Interviewer: The target is a Cupin 2 conserved barrel domain-containing protein from unclassified Chloroflexota: MPGLMKKNLDAPDETMSYPDGSRAQMLALGESFVARSTLLPGWSWDTQVRRYGGGPSCPMTHREYVVSGRIRYVFDDGSEAEAQPGDHLLIPPGHRGAVIGGEPCVLLDW

The starting antibody Fv, with heavy (HC) and light (LC) chains each numbered sequentially, is: VH: EVQLVQSGAEVKKPGESLRISCKGSGYEFTTGSITWVRQMPGKGLEWMGRISTKSSNTNYSPSFQGHVTISADKSISTAYLQWSSLKASDTAMYYCARIFWFFFTGLDYWGQGTLVTVSS VL: DIQMTQSPSSLSASVGDRVTITCRASQSINYNLNWYQQKPGKAPKLLIYADKYRESGVPSRFSGSGSGTDFTLTISSLQPEDFATYYCQQGYYFLSFTFGQGTKVEIK

Computed backbone of the complex, before any changes:
């Protein structure tokens, strides 16, 4: 296959693990990437990132799709939003996430 | 406490091989990447390449592709930088550094450096 | 292929001066720009990550700003211990990394 590059997130180039067992699996394909985050119930920025030196809120812009589960975002300006499966998000800098409910939240980011 | 400890200084001749090491401790070694950075005497920092410590996948800067080999042995939490044939222009300080795993930080922990001197 | 152009290459300033170092990327790199301080004989030290966030233990006189292609490191009141070389660096995730050429700050 000329020019085809194929990788699978079940065999990621990188896996990032959170203390609670949540994780992000990442692939690089040329100059592009994709990540799948599996965030366990109880996961939050404050408990899993801020406590370990990640700062008070996420400074990144996220292009994100919610595969399963639910997540709540609180922004630096005090606004909030919830996301559910099928939501496609452009998340501005200055956000803190928290998984909602008893099910893992699975996200794709690119 | 996260630490990256590098092997000691090396004095070599052109044409010789060399492997230097970077041992990580104080964190789960397979949760990120190790990158190598060259600093020639009196010059700035140059990214050489990285290795995923879990998968062993590598990416090289175009300037270093084919000139060095980056590898890792996760059973002993160690990454390596290797030359098959050193040149005098390889004289430099070499640093290893950890890639932070939350998408938004830089190289947060650095080794102490390994000075490599290649002279005829 | 992202190139980082840092300026100035060197500067001299007095204790108490406001110092500004700029870094220009060849394409937009929002929230992927880091700043490092390197003192002679030492490994670099992360100062600022994700454009503007100070690493733990970094004094508040250091700040990062900018977005897109233009980024700035500011030292609001230069101290004697701030004599060092400063580097910007892009690292779009783990795909590739590029350093600026460095800015040497000398205290008068």
């Amino acid at each position: 296959m000329p020019g085809l590059m194929k990788k699978n997130l079940d065999a990621p180039d990188e896996t990032m693990s959170y203390p609670d067992g949540s994780r992000a699996q990442m692939l690089a394909l040329g100059e592009s990437f994709v990540a799948r985050s599996t965030l366990l119930p109880g996961w939050s920025w404050d408990t899993q990132v801020r406590r370990y030196g990640g700062g008070p809120s996420c400074p990144m812009t996220h292009r994100e799709y919610v595969v399963s589960g639910r997540i709540r975002y609180v922004f630096d300006d005090g606004s909030e939003a919830e996301a559910q499966p099928g939501d496609h998000l452009l998340i501005p800098p200055g956000h803190r996430g928290a998984v909602i409910g008893g099910e893992p939240c699975v996200l794709l980011d690119w | 406490e996260v630490q990256l400890v590098q092997s000691g200084a090396e004095v070599k001749k052109p044409g010789e091989s060399l492997r230097i090491s970077c041992k990580g401790s104080g964190y789960e070694f397979t949760t990120g990447s190790i990158t190598w950075v060259r600093q020639m005497p009196g010059k700035g920092l140059e990214w050489m390449g990285r290795i995923s410590t879990k998968s062993s996948n590598t990416n090289y800067s175009p300037s270093f592709q084919g000139h060095v080999t980056i590898s890792a042995d996760k059973s002993i939490s160690t990454a390596y930088l290797q030359w098959s044939s050193l040149k005098a222009s390889d004289t430099a300080m070499y640093y290893c550094a950890r890639i932070f795993w939350f998408f938004f930080t830089g190289l947060d922990y650095w080794g102490q450096g390994t000075l490599v001197t290649v002279s005829s | 292929d992202i190139q980082m152009t840092q300026s100035p290459s060197s500067l001299s300033a007095s204790v108490g001066d406001r110092v500004t170092i700029t870094c220009r990327a060849s394409q937009s790199i929002n929230y992927n720009l880091n700043w490092y301080q390197q003192k002679p004989g030492k490994a670099p030290k992360l100062l600022i990550y994700a454009d503007k966030y100070r690493e733990s233990g970094v004094p508040s006189r250091f700040s990062g700003s900018g977005s897109g292609t233009d980024f700035t490191l500011t030292i609001s009141s230069l101290q004697p211990e701030d004599f060092a070389t400063y580097y910007c660096q892009q690292g779009y995730y783990f795909l590739s990394f590029t350093f600026g050429q460095g800015t040497k700050v000398e205290i008068k």

Designer: All structures and outcomes here come from comparing computed models, not from measurements.

Interviewer: What does HC T30I/G32S with LC F97Y do? HC T30 grazes target T15, HC G32 grazes target E14 and T15, and LC F97 has no stable contact.

Designer: Predicted binding is unchanged. The pose shifts, but no new side chain settles against the target. The starting design remains the template.

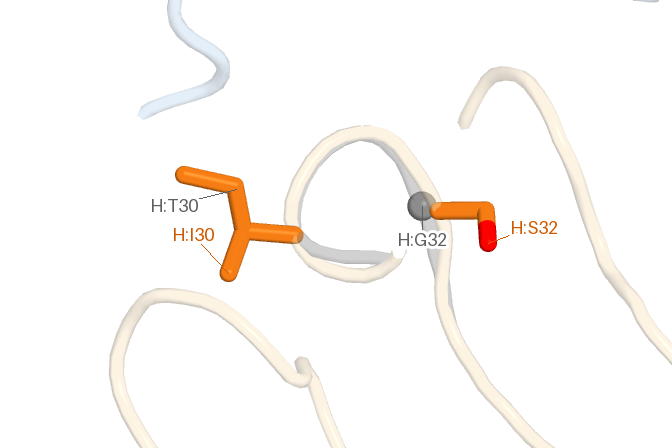
HC T30I/G32S has no target residue nearby; close-ups show old side chains gray, new ones orange and target residues blue. Throughout, dashed lines are the polar contacts of just the one model drawn; the text goes by what most predictions agree on, which may be fewer bonds.

Interviewer: And HC S52E/F100Y? These residues lightly touch target E14 and M16, respectively.

Designer: Predicted affinity holds level. HC Y100 packs against target V49 and Y52, and both new residues hydrogen-bond to target backbone. Repulsion between HC E52 and target E14 may offset those gains.

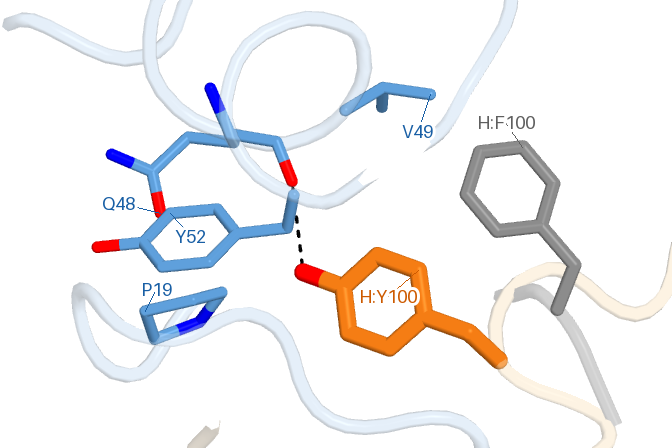
HC F100Y with target Q48, V49 and Y52.

Interviewer: HC F104 and LC Y31 both rest on target M60. What about HC F104I with LC Y31F?

Designer: Predicted binding stays the same. HC I104 leaves the methionine while LC F31 keeps it, so the tyrosine hydroxyl seems dispensable.

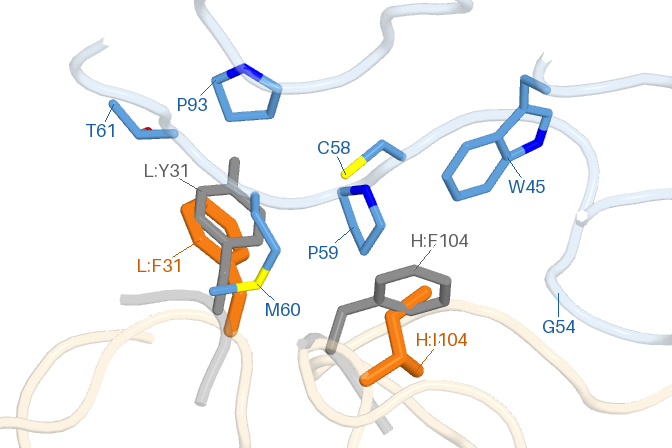
HC F104I and LC Y31F near target G54, P59 and M60.

Interviewer: What if HC G32S is paired with LC N30R? The glycine skims target E14 and T15; the asparagine has no lasting contact.

Designer: Predicted affinity rises, and this becomes the template. HC S32 holds no contact and LC R30 approaches the like-charged target R63, so neither explains the gain. Elsewhere, HC F100 picks up target G54.

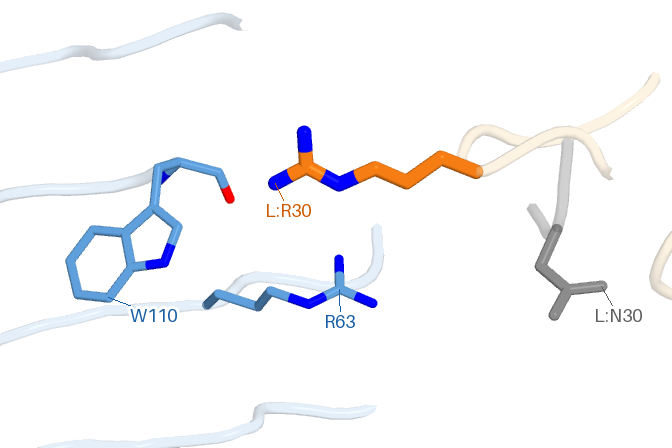
LC N30R with target R63 and W110.

Interviewer: How does LC Y31R/Y49I fare? The tyrosines lie against target M60 and P59, respectively.

Designer: There is no change in predicted affinity. LC R31 loses the methionine, but LC I49 still covers the proline, suggesting an aliphatic side chain suffices there.

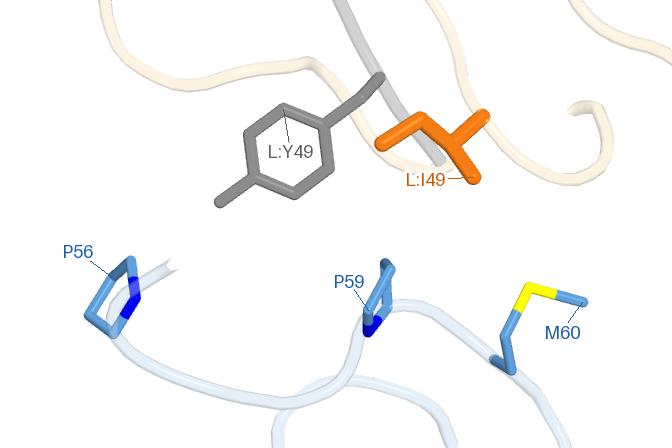
LC Y49I with target P59 and M60.

Interviewer: And HC W101Y with LC Y93W? The tryptophan contacts target Y18 and V49, the tyrosine target F33 and M60.

Designer: It matches the template in silico. In a shifted pose, HC Y101 meets target M16 and LC W93 adds target M26, apparently trading one hydrophobic fit for another.

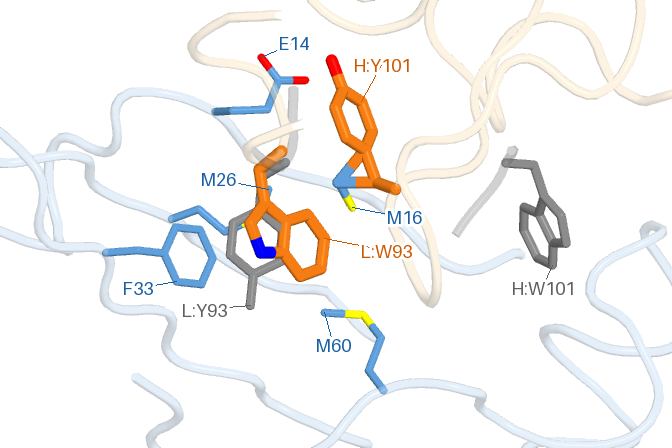
HC W101Y and LC Y93W with target M16, M26, F33 and M60.

Interviewer: What about LC Y93K/F94D/L95I? LC Y93 touches target F33 and M60, LC F94 spans target D13, E14, M26 and F33, and LC L95 meets target A28.

Designer: Predicted binding is sharply reduced, and no reliable pose emerges. Charges probably suit this greasy patch poorly, especially aspartate beside target D13 and E14, though no mutation is isolated.

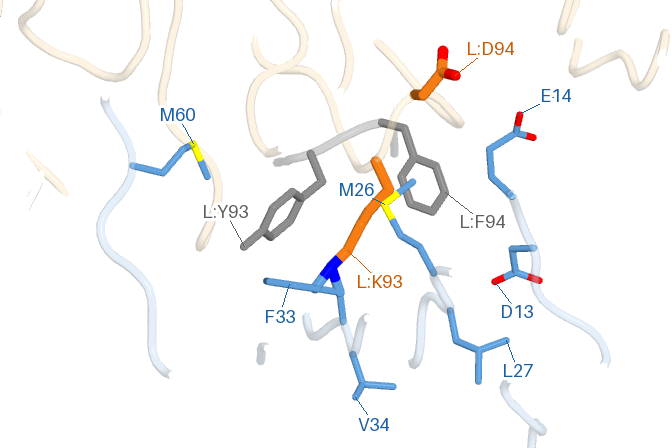
LC Y93K/F94D with target D13, E14, M26 and F33.

Interviewer: And HC R50G/R98I with LC Y93E? HC R50 forms a salt bridge with target E14, HC R98 brushes target G53, and LC Y93 lies on target F33 and M60.

Designer: Predicted affinity falls steeply, and the model cannot place the antibody confidently. Losing the salt bridge is one plausible cause among the three changes.

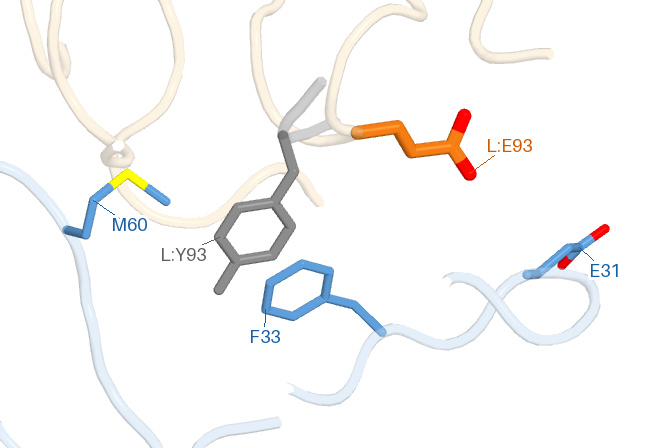
LC Y93E with target E31, F33 and M60.

Interviewer: What happens with HC F104Y and LC A50G, where the old residues contact target M60 and P59, respectively?

Designer: Predicted binding is unchanged. HC Y104 keeps the methionine and LC G50 only grazes the proline, so the alanine's methyl seems to contribute little.

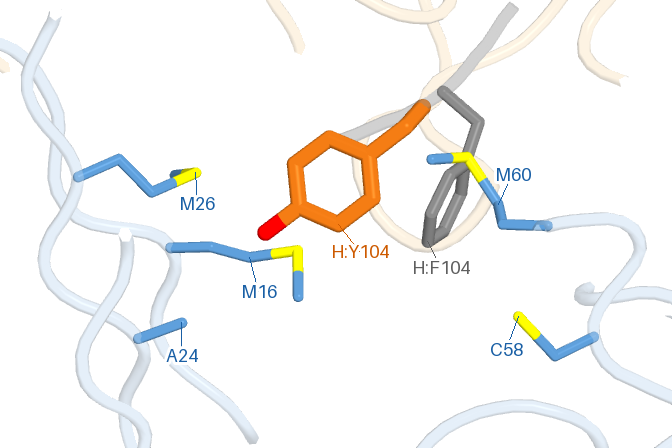
HC F104Y with target M26 and M60.

Interviewer: And HC S33R/F103L? The serine hydrogen-bonds to target E14; the phenylalanine covers target M26 and F33.

Designer: Predicted affinity is about the same. HC L103 moves to target P59. HC R33 gains a salt bridge to target E14 as HC R50 loses its own, so the arginines seem to substitute for each other.

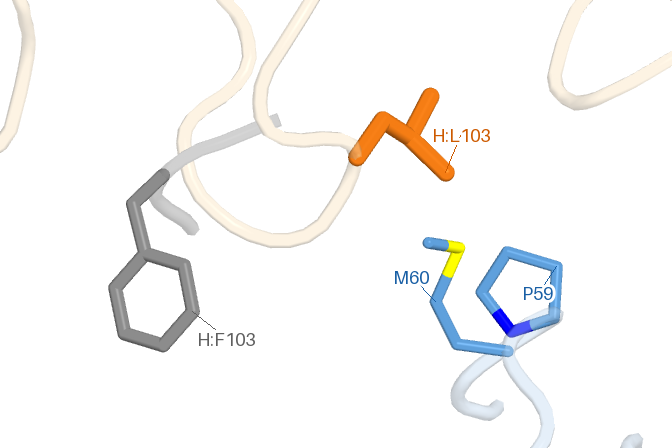
HC F103L with target P59 and M60.

Interviewer: What about HC S52N/F103G? This serine also hydrogen-bonds to target E14, and the ring is again the one on target M26 and F33.

Designer: The variant is predicted to bind more tightly and becomes the template. HC N52 bonds to both target E14 and the T15 backbone, plausibly gaining glutamate's reach without its repulsion. HC G103 loses contact and the pose shifts; either mutation could be responsible.

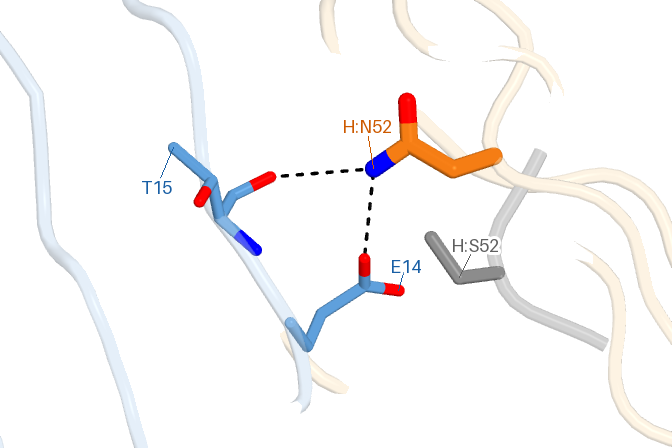
HC S52N with target E14 and T15.

Interviewer: HC F100 now nestles among target M16, V49, Y52, G53 and G54, and LC Y31 touches target T61. How does HC F100R with LC Y31I do?

Designer: It underperforms in silico. HC R100 merely brushes target G53, and LC I31 has no stable contact. Since tyrosine was tolerated at HC 100, that site probably prefers a ring.

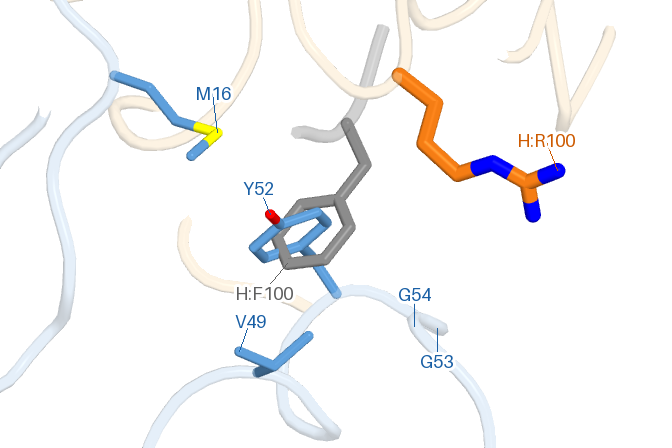
HC F100R with target M16, V49, Y52, G53 and G54.

Interviewer: And LC Y49F/F94V? The tyrosine sits on target P59, the phenylalanine on target E14 and M26.

Designer: Predicted affinity is much lower. LC F49 loses the proline, and LC V94, probably too short, no longer reaches target M26. Either loss could matter.

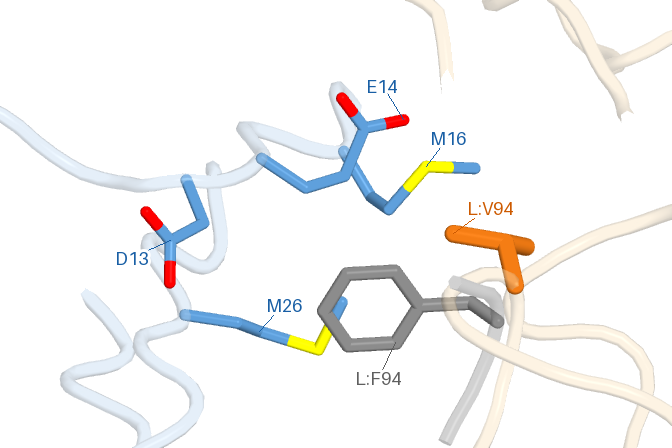
LC F94V with target D13, E14 and M26.

Interviewer: What about HC N57H with LC Y53I? The asparagine hydrogen-bonds to the target D13 backbone, and the tyrosine leans on target P59.

Designer: It is predicted to bind far more weakly. LC I53 keeps the proline, but HC H57 loses the hydrogen bond, and HC F100 and F102 shed contacts. The asparagine may help anchor the pose.

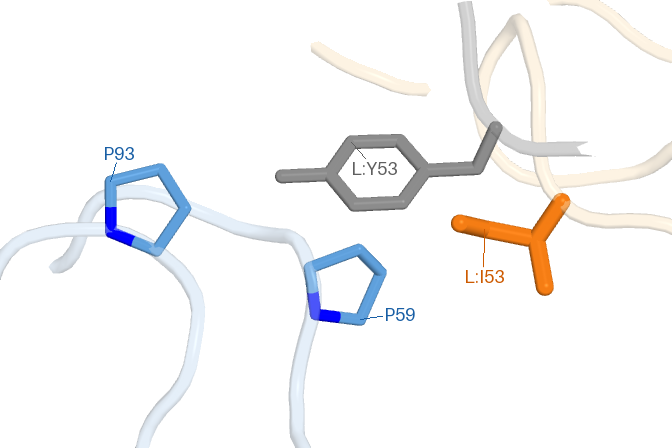
LC Y53I with target P59 and P93.

Interviewer: And HC S33F with LC Y31A/Y93N? HC S33 hydrogen-bonds to target E14, LC Y31 touches target T61, and LC Y93 contacts target E31 and F33.

Designer: Predicted binding is improved, making this the template. HC F33 packs against target E14 and M16, while both LC replacements largely withdraw. As the pose shifts, LC Y92 takes over target F33 and HC N57 bonds to target E14. The gain may come from this combined repacking.

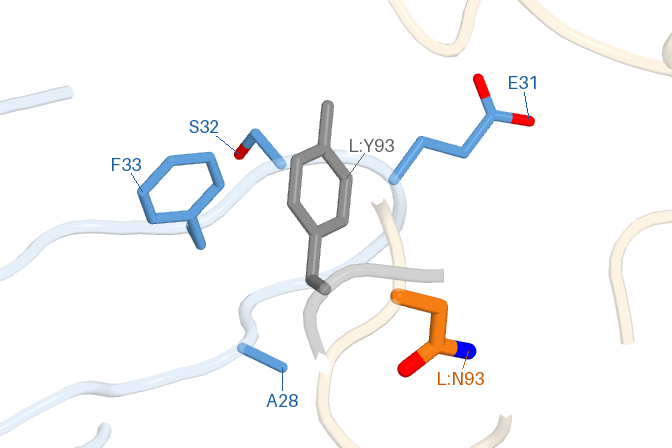
LC Y93N with target E31, S32 and F33.

Interviewer: What does HC T31Y/W101F do? The threonine rests on target P19, the tryptophan on target Y18.

Designer: Predicted affinity drops greatly. HC Y31 keeps the proline, while HC F101 moves to target M16. Tyrosine made a similar move harmlessly earlier, so the contacts leave the cause unclear.

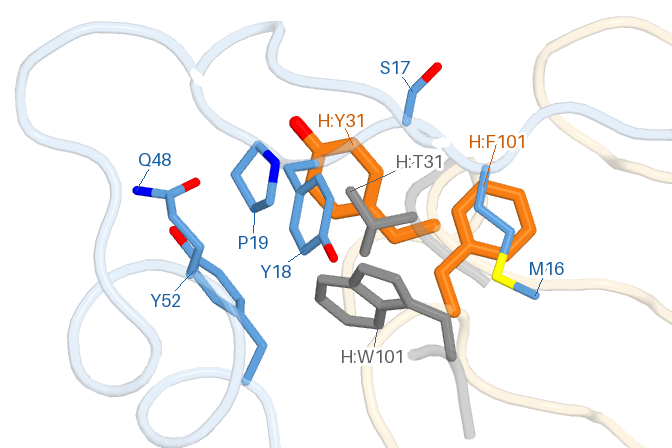
HC T31Y/W101F with target M16, Y18 and P19.

Interviewer: And LC N32L/Y49E? The asparagine skims target M60, and the tyrosine covers target P59.

Designer: Predicted binding is reduced, although LC L32 packs against the methionine and LC E49 still meets the proline. A charge against that nonpolar ring may be costly.

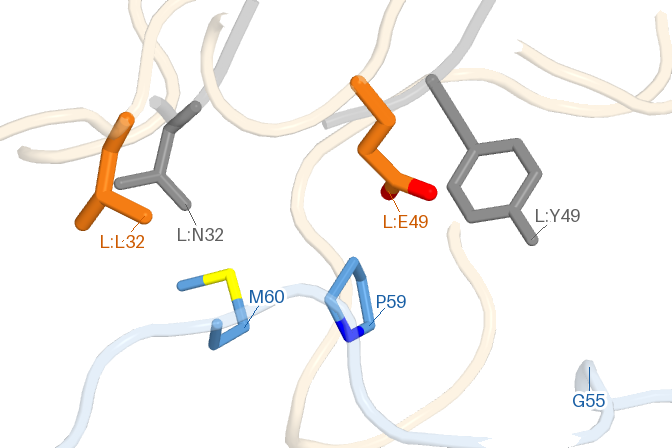
LC N32L/Y49E with target P59 and M60.

Interviewer: Which design is best overall?

Designer: The template carrying HC G32S/S33F/S52N/F103G and LC N30R/Y31A/Y93N, whose predicted affinity is far above the start's: VH: EVQLVQSGAEVKKPGESLRISCKGSGYEFTTSFITWVRQMPGKGLEWMGRINTKSSNTNYSPSFQGHVTISADKSISTAYLQWSSLKASDTAMYYCARIFWFGFTGLDYWGQGTLVTVSS VL: DIQMTQSPSSLSASVGDRVTITCRASQSIRANLNWYQQKPGKAPKLLIYADKYRESGVPSRFSGSGSGTDFTLTISSLQPEDFATYYCQQGYNFLSFTFGQGTKVEIK

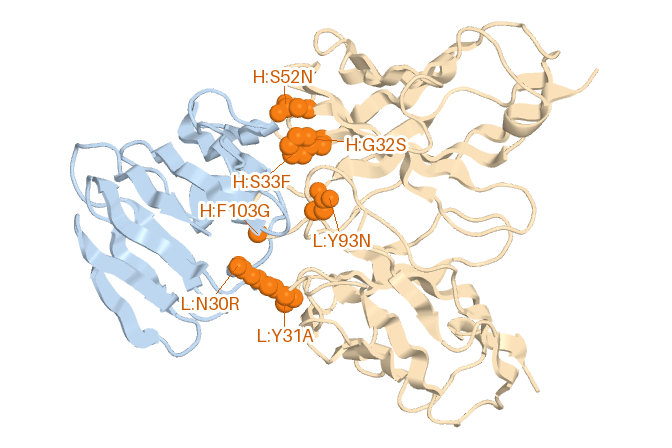
The final complex, with the target pale blue, the binder pale orange and changed side chains as orange spheres.

Interviewer: So what does this target want from a binder?

Designer: The predictions favor polar partners along the target strand from D13 to T15: HC R50 for a salt bridge to target E14, and asparagines at HC 52 and 57 for hydrogen bonds. They favor aromatic rings nearby, with HC F33, W101 and F102 over target M16 and Y18, HC F100 against target V49, G53 and G54, LC F94 reaching target M26, and LC Y92 on target F33. Target P59 and M60 suit uncharged, hydrophobic cover from LC Y49, LC Y53 and HC F104. Bulk seems optional at HC 103, LC 31 and LC 93.

The predictions disfavor shrinking LC F94, placing charges at HC 100 or LC 49, 93 and 94, removing HC R50 without a substitute, and replacing HC N57 or enlarging HC T31. Each of those changes came with other mutations, so the individual blame is inferred.